Mutating a minibinder against a DUF1987 protein

The target was a DUF1987 domain-containing protein from Bacteroidales. Its site was mostly helical, with aromatic and aliphatic side chains among many charged ones.

Target sequence: MKPLHIKARKDSPEISFDPNSGSFYLIGVSHPENVTTFYEPVLKWFLDFKDEIEKNGLGSQDKEITLRFFFKYINSASYKYMVTLFQLLQELFEIGVKIKIVWNYEPGDEDMAESGFELVEYSGLKAPFVCEESEELI

Starting binder, 67 residues: QSIESEKERLKSFRRALKSAFKNGNLAEFLLSPDDDDADEDEEDEEEFSEVFIPIVFKYAKRQKRKQ

The predicted pose of the binder on its target:
């Protein structure tokens, strides 16, 4: 599976999904001008990844995946996409992908911390999930 | 000021989302127009991603099976 890399912009996060390293992350501010255009390739990447594993088996994914989210700010439209992304993460877990999800929040941002737990609730996520307080990852 | 306003919009959105989830209406809510835009124009139809919509419908089906 080819990695996905999207450079951070003022209003959109850096995204890096690298199956070979097992290091996945979305970091920054998410308020893109066109949320659909920005996040469609992100969702499609995960759909293609799931399809590859279903066709070729778990041996096509040797590394355990740690997927990190660290949003300093996220708008409502982007948050909708996080709900569906978490649904896809649960589907990956169900087919046997070894994946851990880390939701980061800044000190004092209890609303952001709560929003991460809410995504777990809405998606039914059973994969390992931790919510961590962090100053900043970059 | 505008940052505070946007944070309050997200907070309000999350309340509505939680209510929709509790009422079994999560799929309908996810497919509704975005609150971040000044009422995204309904006349253009919803411009959701071709990949987003099937995921939402699949999740709705799975929730019914768990009931």

All structures and binding effects here, however plausible, were computed rather than measured. Mutations always refer to the binder.

Trial 1 made K7W, L26I and K58N in the starting design. Lys7 had rested on target Tyr73, Leu26 had grazed target Tyr122, and Lys58 had formed a salt bridge with target Glu91. Relative to the start, the mutations were predicted to disfavor complex formation. No reliable pose emerged, so loss of the salt bridge was only a possible cause.

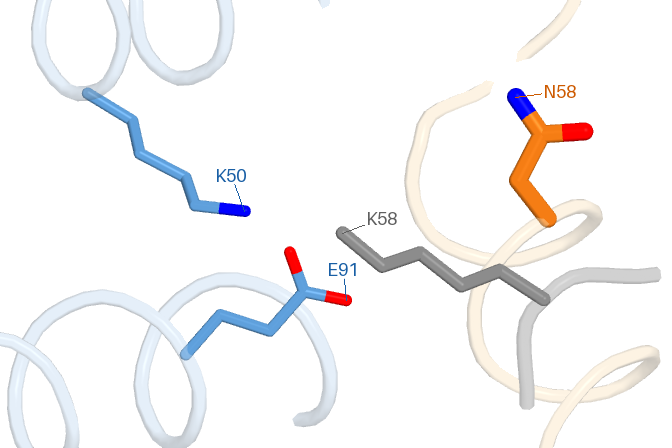
K58N laid onto the earlier pose, with the old side chain gray, the new one orange, and target Lys50 and Glu91 blue. Only one of the repeated predictions is pictured each time, with dashes for its possible hydrogen bonds; only those that persist from model to model count as bonds in the text.

Trial 2 combined K11Y, R14Q, K18H and I55L. The three basic residues had paired with target Asp111, Glu114 and Glu118, while Ile55 had lain against target Thr84, Gln87 and Leu88. The predicted outcome was a large loss of affinity. The variant could not be placed with confidence. Removing three positive charges opposite an acidic patch may have hurt, as may reshaping position 55.

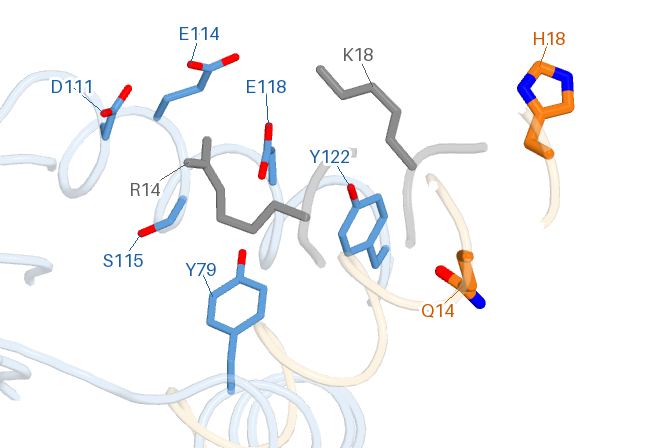
R14Q and K18H on the earlier pose, with target Tyr79, Glu114 and Glu118.

Trial 3 made L26W, S49Y and Y59V. Leu26 had grazed target Tyr122, Ser49 had touched target Glu40, and Tyr59 had contacted target Gln87, Tyr122 and Ser123. My read of the prediction was a large loss in affinity. With no dependable pose, I could only suspect crowding by the two new rings or lost packing at position 59.

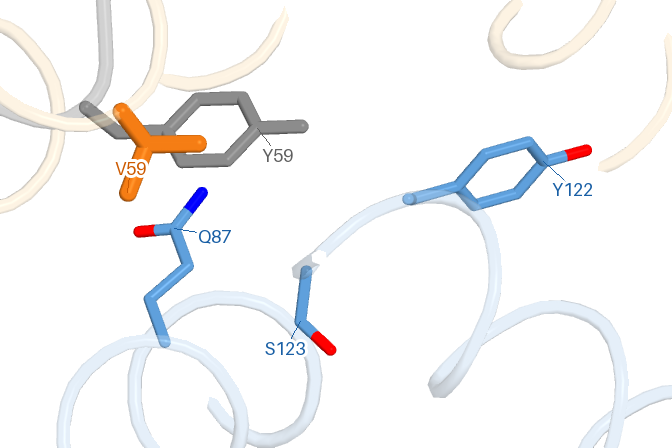
Y59V with target Gln87, Tyr122 and Ser123.

Trial 4 brought K18R, D37A, E46Q and Y59Q. Lys18 had paired with target Glu118, the two loop acids had lacked steady contacts, and Tyr59 had hydrogen-bonded to the backbone of target Tyr122. Relative to the start, the set seemed to favor complex formation in the model, and it was carried forward. Arg18 paired with target Glu121, Gln59 kept contact with target Gln87, and binder Lys7 left target Tyr73. The new pairing and reduced negative charge plausibly suited this acidic target.

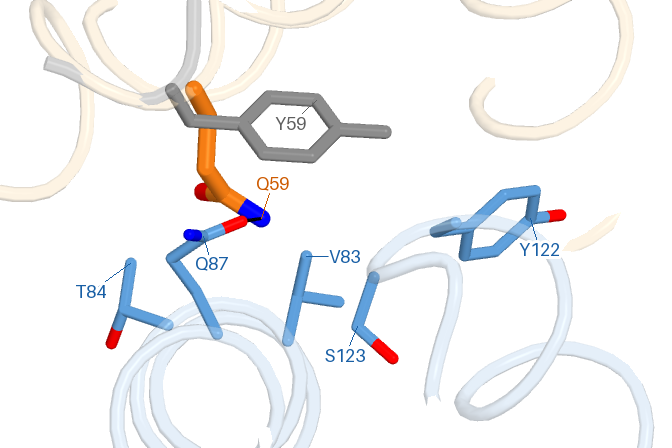
Y59Q with target Gln87, Tyr122 and Ser123.

Trial 5 added D36A, V51S and P54I. Asp36 had brushed target Ser76, Val51 in helix 3 had touched target Leu43 and Leu47, and Pro54 had no steady partner. The predicted outcome was a gain of affinity, making this the best design so far. Ser51 hydrogen-bonded to target Glu40 through both backbone and side chain, while binder Ser49 and Gln59 gained hydrogen bonds to target Glu40 and Glu91, respectively. Ile54 made no steady contact, but replacing proline may have stabilized the helix.

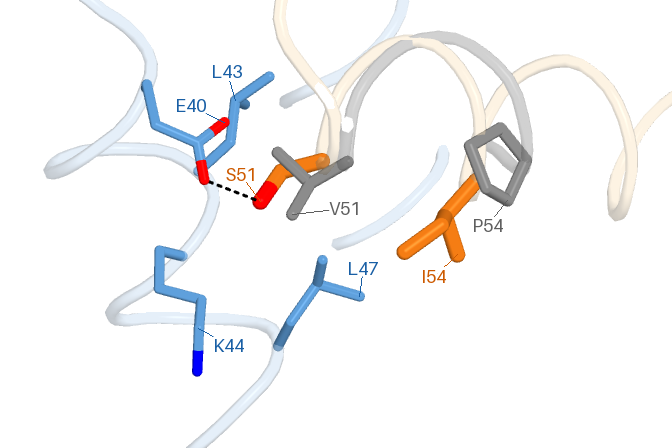
V51S and P54I with target Glu40, Leu43 and Leu47.

Trial 6 tried F29L, E50P and I55V. Phe29 had skimmed target Lys80, Glu50 had sat near the like charge of target Glu40, and Ile55 had nestled against target Leu43, Thr84 and Leu88. I read the result as a steep fall in predicted affinity. No trustworthy pose was found. Valine may have underfilled the hydrophobic patch, or proline may have altered the start of helix 3.

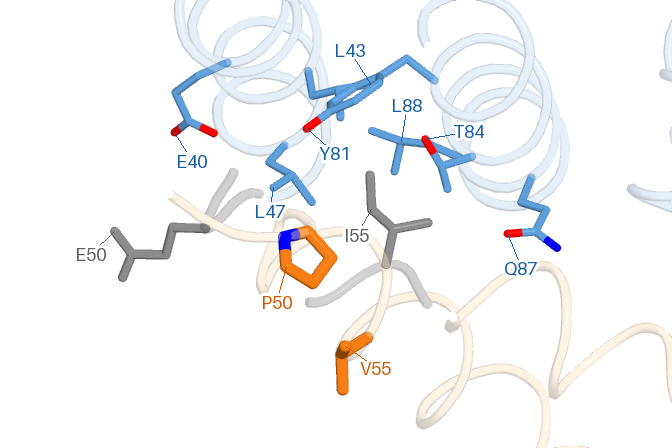
I55V and E50P on the earlier pose, with target Glu40, Leu43, Thr84 and Leu88.

Trial 7 made E42Q, F52V and I55F. Glu42 had no steady contact, whereas Phe52 had touched target Leu43, Lys80, Tyr81 and Thr84, alongside binder Ile55. Relative to the best design so far, the set was predicted to strongly disfavor complex formation. Val52 reached only target Leu43, while Phe55 spread to target Leu47, Gln87 and Glu91. Broader contact at position 55 apparently could not replace the ring at 52.

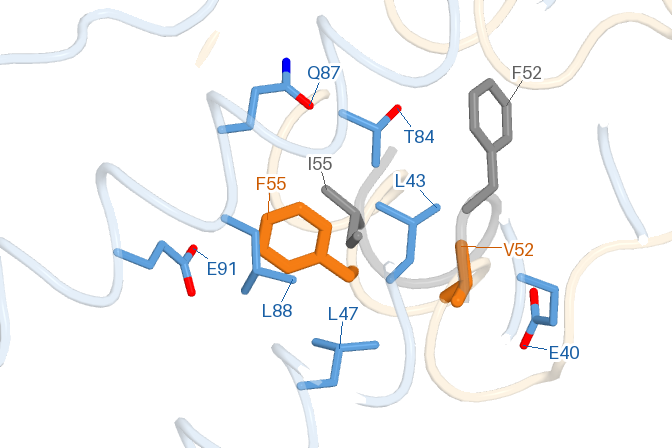
I55F and F52V with target Leu43, Leu47, Thr84 and Leu88.

Trial 8 combined F21N, F52V and Q59T. Phe21 had leaned on target Glu121 and Tyr122, Phe52 had filled its patch as before, and Gln59 had hydrogen-bonded to target Glu91. The predicted outcome was a loss of affinity. Asn21 kept only target Tyr122, Val52 only target Tyr81 and Thr84, and Thr59 only target Gln87. Three smaller side chains probably buried less surface.

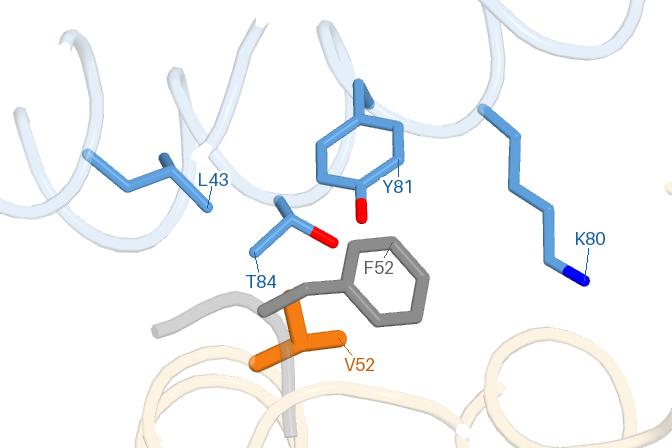
F52V with target Leu43, Lys80, Tyr81 and Thr84.

Trial 9 brought R14E, F21Y and E47R. Arg14 had bridged target Glu114 and Glu118, Phe21 had touched target Glu121 and Tyr122, and the Glu47 backbone had bonded to target Thr36. My read was a large loss in computed affinity. The pose was uncertain, but a glutamate facing two target glutamates would likely be repelled.

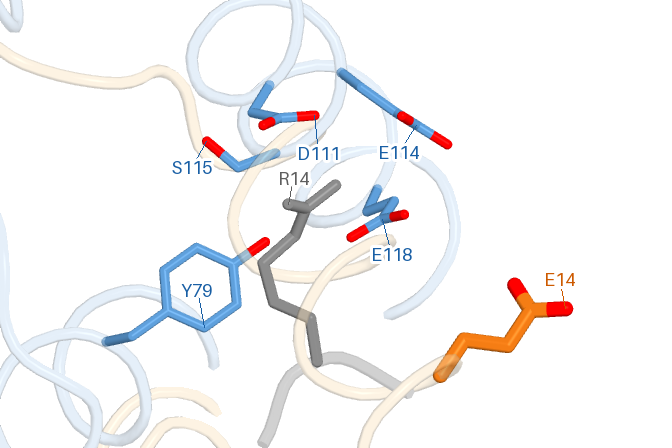
R14E on the earlier pose, with target Tyr79, Glu114 and Glu118.

Trial 10 made F13L, E40K, F48M and Q59D. Phe13 had covered target Ser76, Tyr79 and Lys80, the binder's loop residues Glu40 and Phe48 had made little contact, and Gln59 had touched target Gln87 and Glu91. In the model, complex formation seemed about as favorable as for the best design so far, and the set was not kept. Leu13 held the same three partners, and Asp59 hydrogen-bonded to target Gln87 instead of Glu91. Similar contacts may explain the similar result.

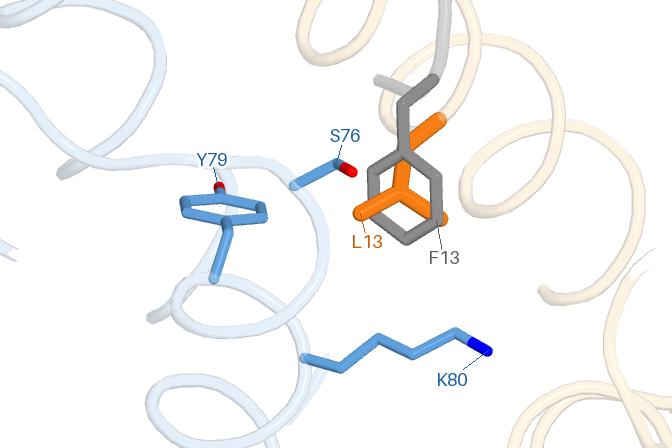
F13L with target Ser76, Tyr79 and Lys80.

Trial 11 tried F21Y, F52I and I55Y. Phe21 had rested on target Glu121 and Tyr122, while Phe52 and Ile55 had shared target Leu43 and Thr84. The predicted outcome was a large loss of affinity. Tyr21 kept both partners and Tyr55 gained hydrogen bonds to target Glu91 and the Leu88 backbone, but Ile52 lost target Lys80, Tyr81 and Thr84. The new bonds seemingly did not repay the disturbed packing.

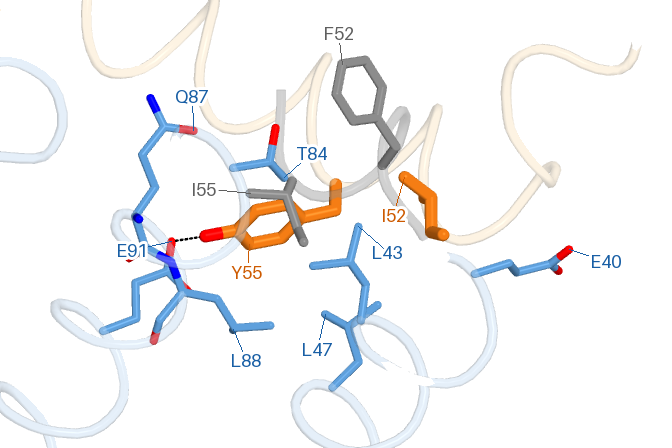
I55Y and F52I with target Leu43, Thr84, Leu88 and Glu91.

Trial 12 combined L10Q, F13Q, E47R and R62T. Leu10 and Phe13 had both touched target Ser76 and Tyr79, Glu47 had bonded to target Thr36, and Arg62 had paired with target Glu94. My read of the prediction was a loss in affinity. Arg47 preserved the backbone bond, but neither glutamine reached target Tyr79, and Thr62 had no steady partner. Lost hydrophobic cover and lost salt bridges were both plausible causes.

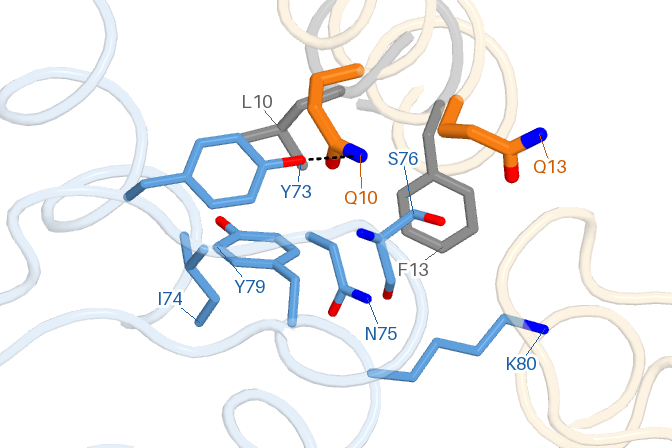
L10Q and F13Q with target Ile74, Asn75, Ser76 and Tyr79.

Trial 13 made S49N, E50M, Q59E and R62E. Ser49 had bonded to target Glu40 and Tyr81, Glu50 had lain near target Glu40, and Gln59 and Arg62 had engaged target Glu91 and Glu94. Relative to the best design so far, the set was predicted to strongly disfavor complex formation. The binder shifted, Asn49 touched target Thr36, and the other three had no steady contacts. The added acids may have pushed helix 3 away from the target's glutamates.

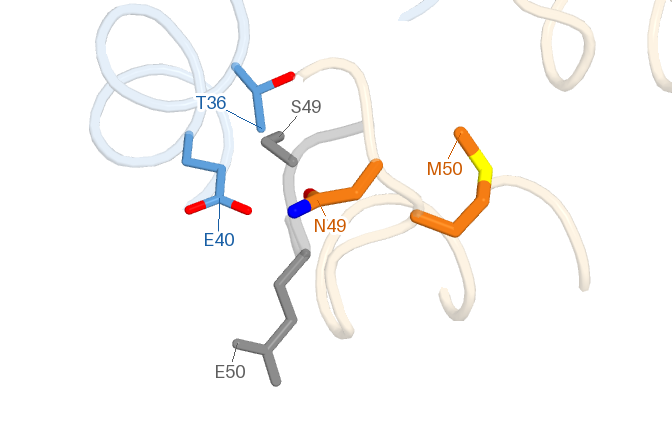
S49N and E50M with target Thr36 and Glu40, the old binder laid onto the new pose.

Trial 14 brought I3L, E6R and K58R. Ile3 had brushed target Tyr73, Glu6 by then had no steady contact, and Lys58 had paired with target Glu91 near target Lys50. The predicted outcome was a gain of affinity, and all three were carried forward. Leu3 remained peripheral, Arg6 settled on target Tyr73, and Arg58 added packing to the salt bridge. Arginine's broad, flat charged group probably offered more contact surface, and the binder also shed another acid.

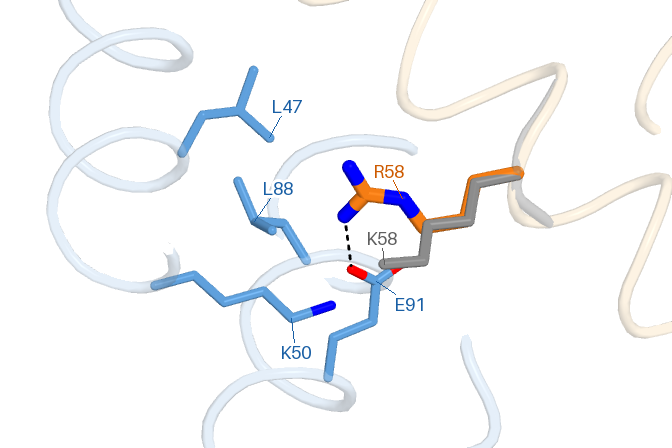
K58R with target Lys50 and Glu91.

Trial 15 tried L3Y, F13L, S51K and R58N. Leu3 had grazed target Tyr73, Phe13 had covered target Tyr79 and its neighbors, Ser51 had bonded to target Glu40, and Arg58 had paired with target Glu91. I read the result as a large loss in predicted affinity. Tyr3 made little contact and Leu13 kept its partners, but Lys51 moved to target Lys44 and Leu47, and Asn58 had no steady contact. Losing polar anchors at two points on helix 3 seemed the likeliest cause.

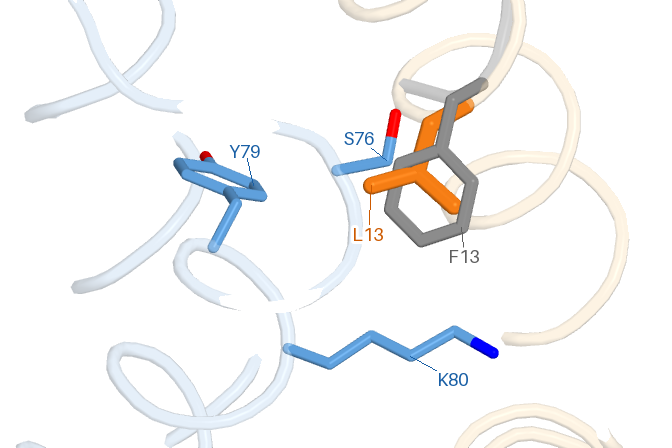
F13L with target Ser76, Tyr79 and Lys80.

Trial 16 combined F21P, E50Y, I55M and R62E. Phe21 had touched target Glu121 and Tyr122, Glu50 had skimmed target Glu40, Ile55 had met target Leu43, Thr84 and Leu88, and Arg62 had paired with target Glu94. Relative to the best design so far, modelled complex formation was strongly disfavored. No reliable pose resulted. Proline could have distorted helix 1, and the charge reversal could have turned attraction into repulsion.

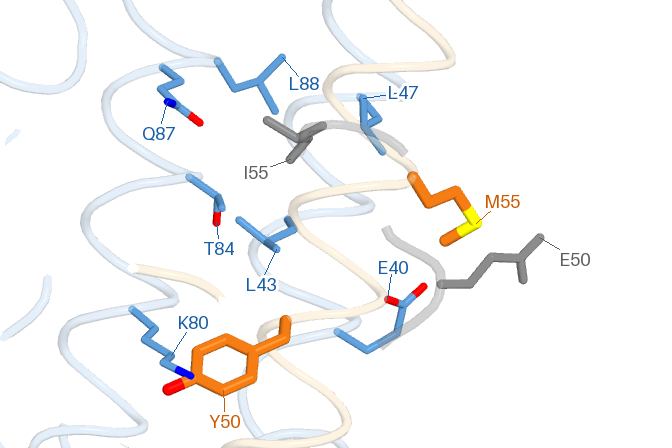
I55M and E50Y on the earlier pose, with target Glu40, Leu43, Thr84 and Leu88.

Trial 17 made R14I, F48L and R58K. Arg14 had contacted target Tyr79, Glu114, Ser115 and Glu118, Phe48 had made only glancing contacts, and Arg58 had lain against target Glu91. The predicted outcome was a loss of affinity. Ile14 retained only target Tyr79, Leu48 stayed marginal, and Lys58 kept the salt bridge without the packing. The two missing salt bridges at position 14 probably contributed.

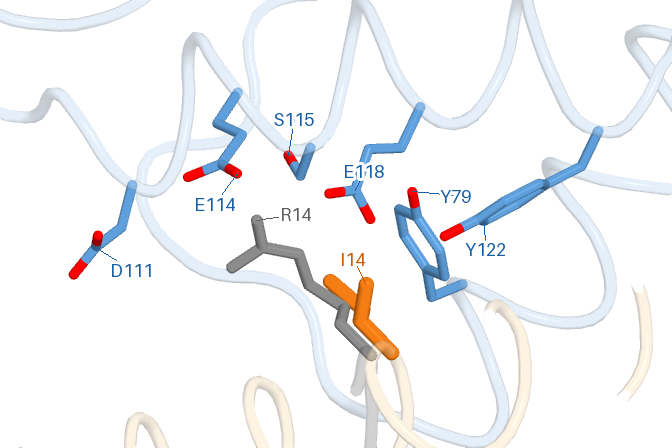
R14I with target Tyr79, Glu114, Ser115 and Glu118.

Trial 18 brought L17V, F52A and I55V. Leu17 had touched target Tyr79 and Tyr122, and Phe52 and Ile55 had covered the patch around target Leu43 and Thr84. My read was a large loss in computed affinity. Val17 kept both partners, but Ala52 and Val55 lost steady contact and the pose moved. The shorter side chains were probably unable to seat helix 3.

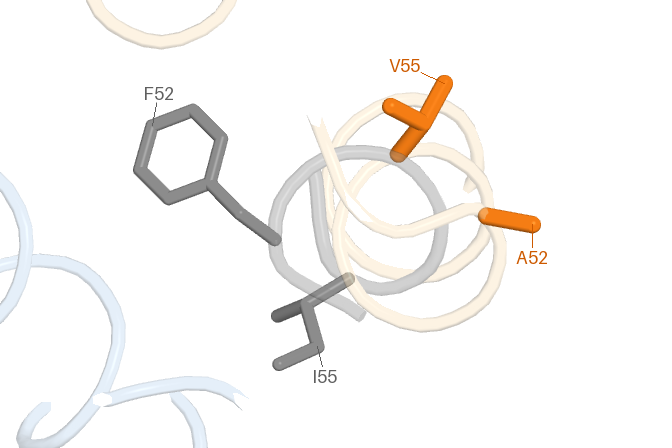
F52A and I55V, with the old binder laid onto the new pose and no target residue near enough to draw.

Trial 19 tried K11E, E40K and E43Q. Lys11 had paired with target Asp111, binder Glu40 had brushed target Tyr73, Asn75 and Ser76, and binder Glu43 had no steady contact. Relative to the best design so far, predicted complex formation seemed essentially unaffected, and the set was not kept. Glu11 faced the like charge of target Asp111, and neither loop residue held a contact. The salt bridge may have mattered little, or removing loop acids may have offset its loss.

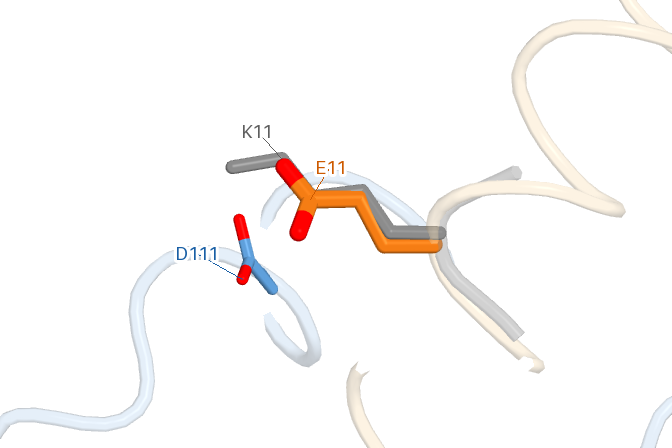
K11E with target Asp111.

The best design overall came from trial 14 and was predicted to bind far better than the start. It carried I3L, E6R, K18R, D36A, D37A, E46Q, V51S, P54I, K58R and Y59Q.

Final sequence: QSLESRKERLKSFRRALRSAFKNGNLAEFLLSPDDAAADEDEEDEQEFSESFIIIVFRQAKRQKRKQ

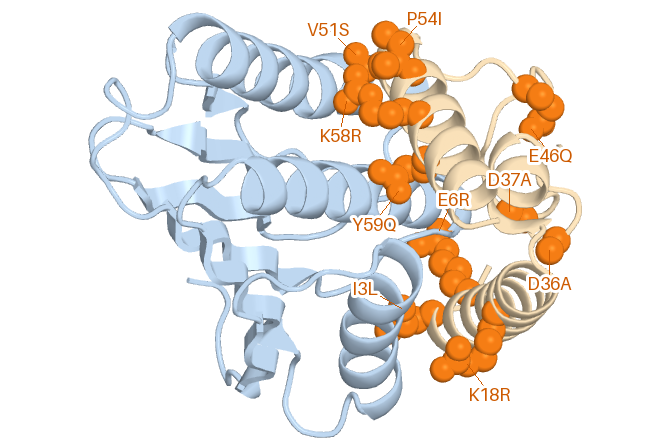
The final complex, with the target pale blue, the binder pale orange, and side chains that differ from the start as orange spheres.

Because mutations always came in groups, preferences at single positions remained inferences. On binder helix 3, the predictions favored Phe52 and Ile55 against target Leu43, Tyr81, Thr84 and Leu88; every set that changed either fared worse. Around them, they favored small hydrogen-bonding serines at 49 and 51 for target Glu40, Arg58 and Gln59 for target Glu91, and Arg62 for target Glu94.

On helix 1, the predictions favored hydrophobic residues at 10, 13, 17 and 21 along target Ile74, Tyr79 and Tyr122, with leucine apparently tolerated at 13. Arginine suited position 6 beside target Tyr73, and positions 14 and 18 opposite target Glu114, Glu118 and Glu121. Fewer loop acids accompanied two of the gains. The changes to avoid, by these predictions, were reshaping 52 or 55, removing the positive charge at 14, 58 or 62, and introducing proline into the contacting helices.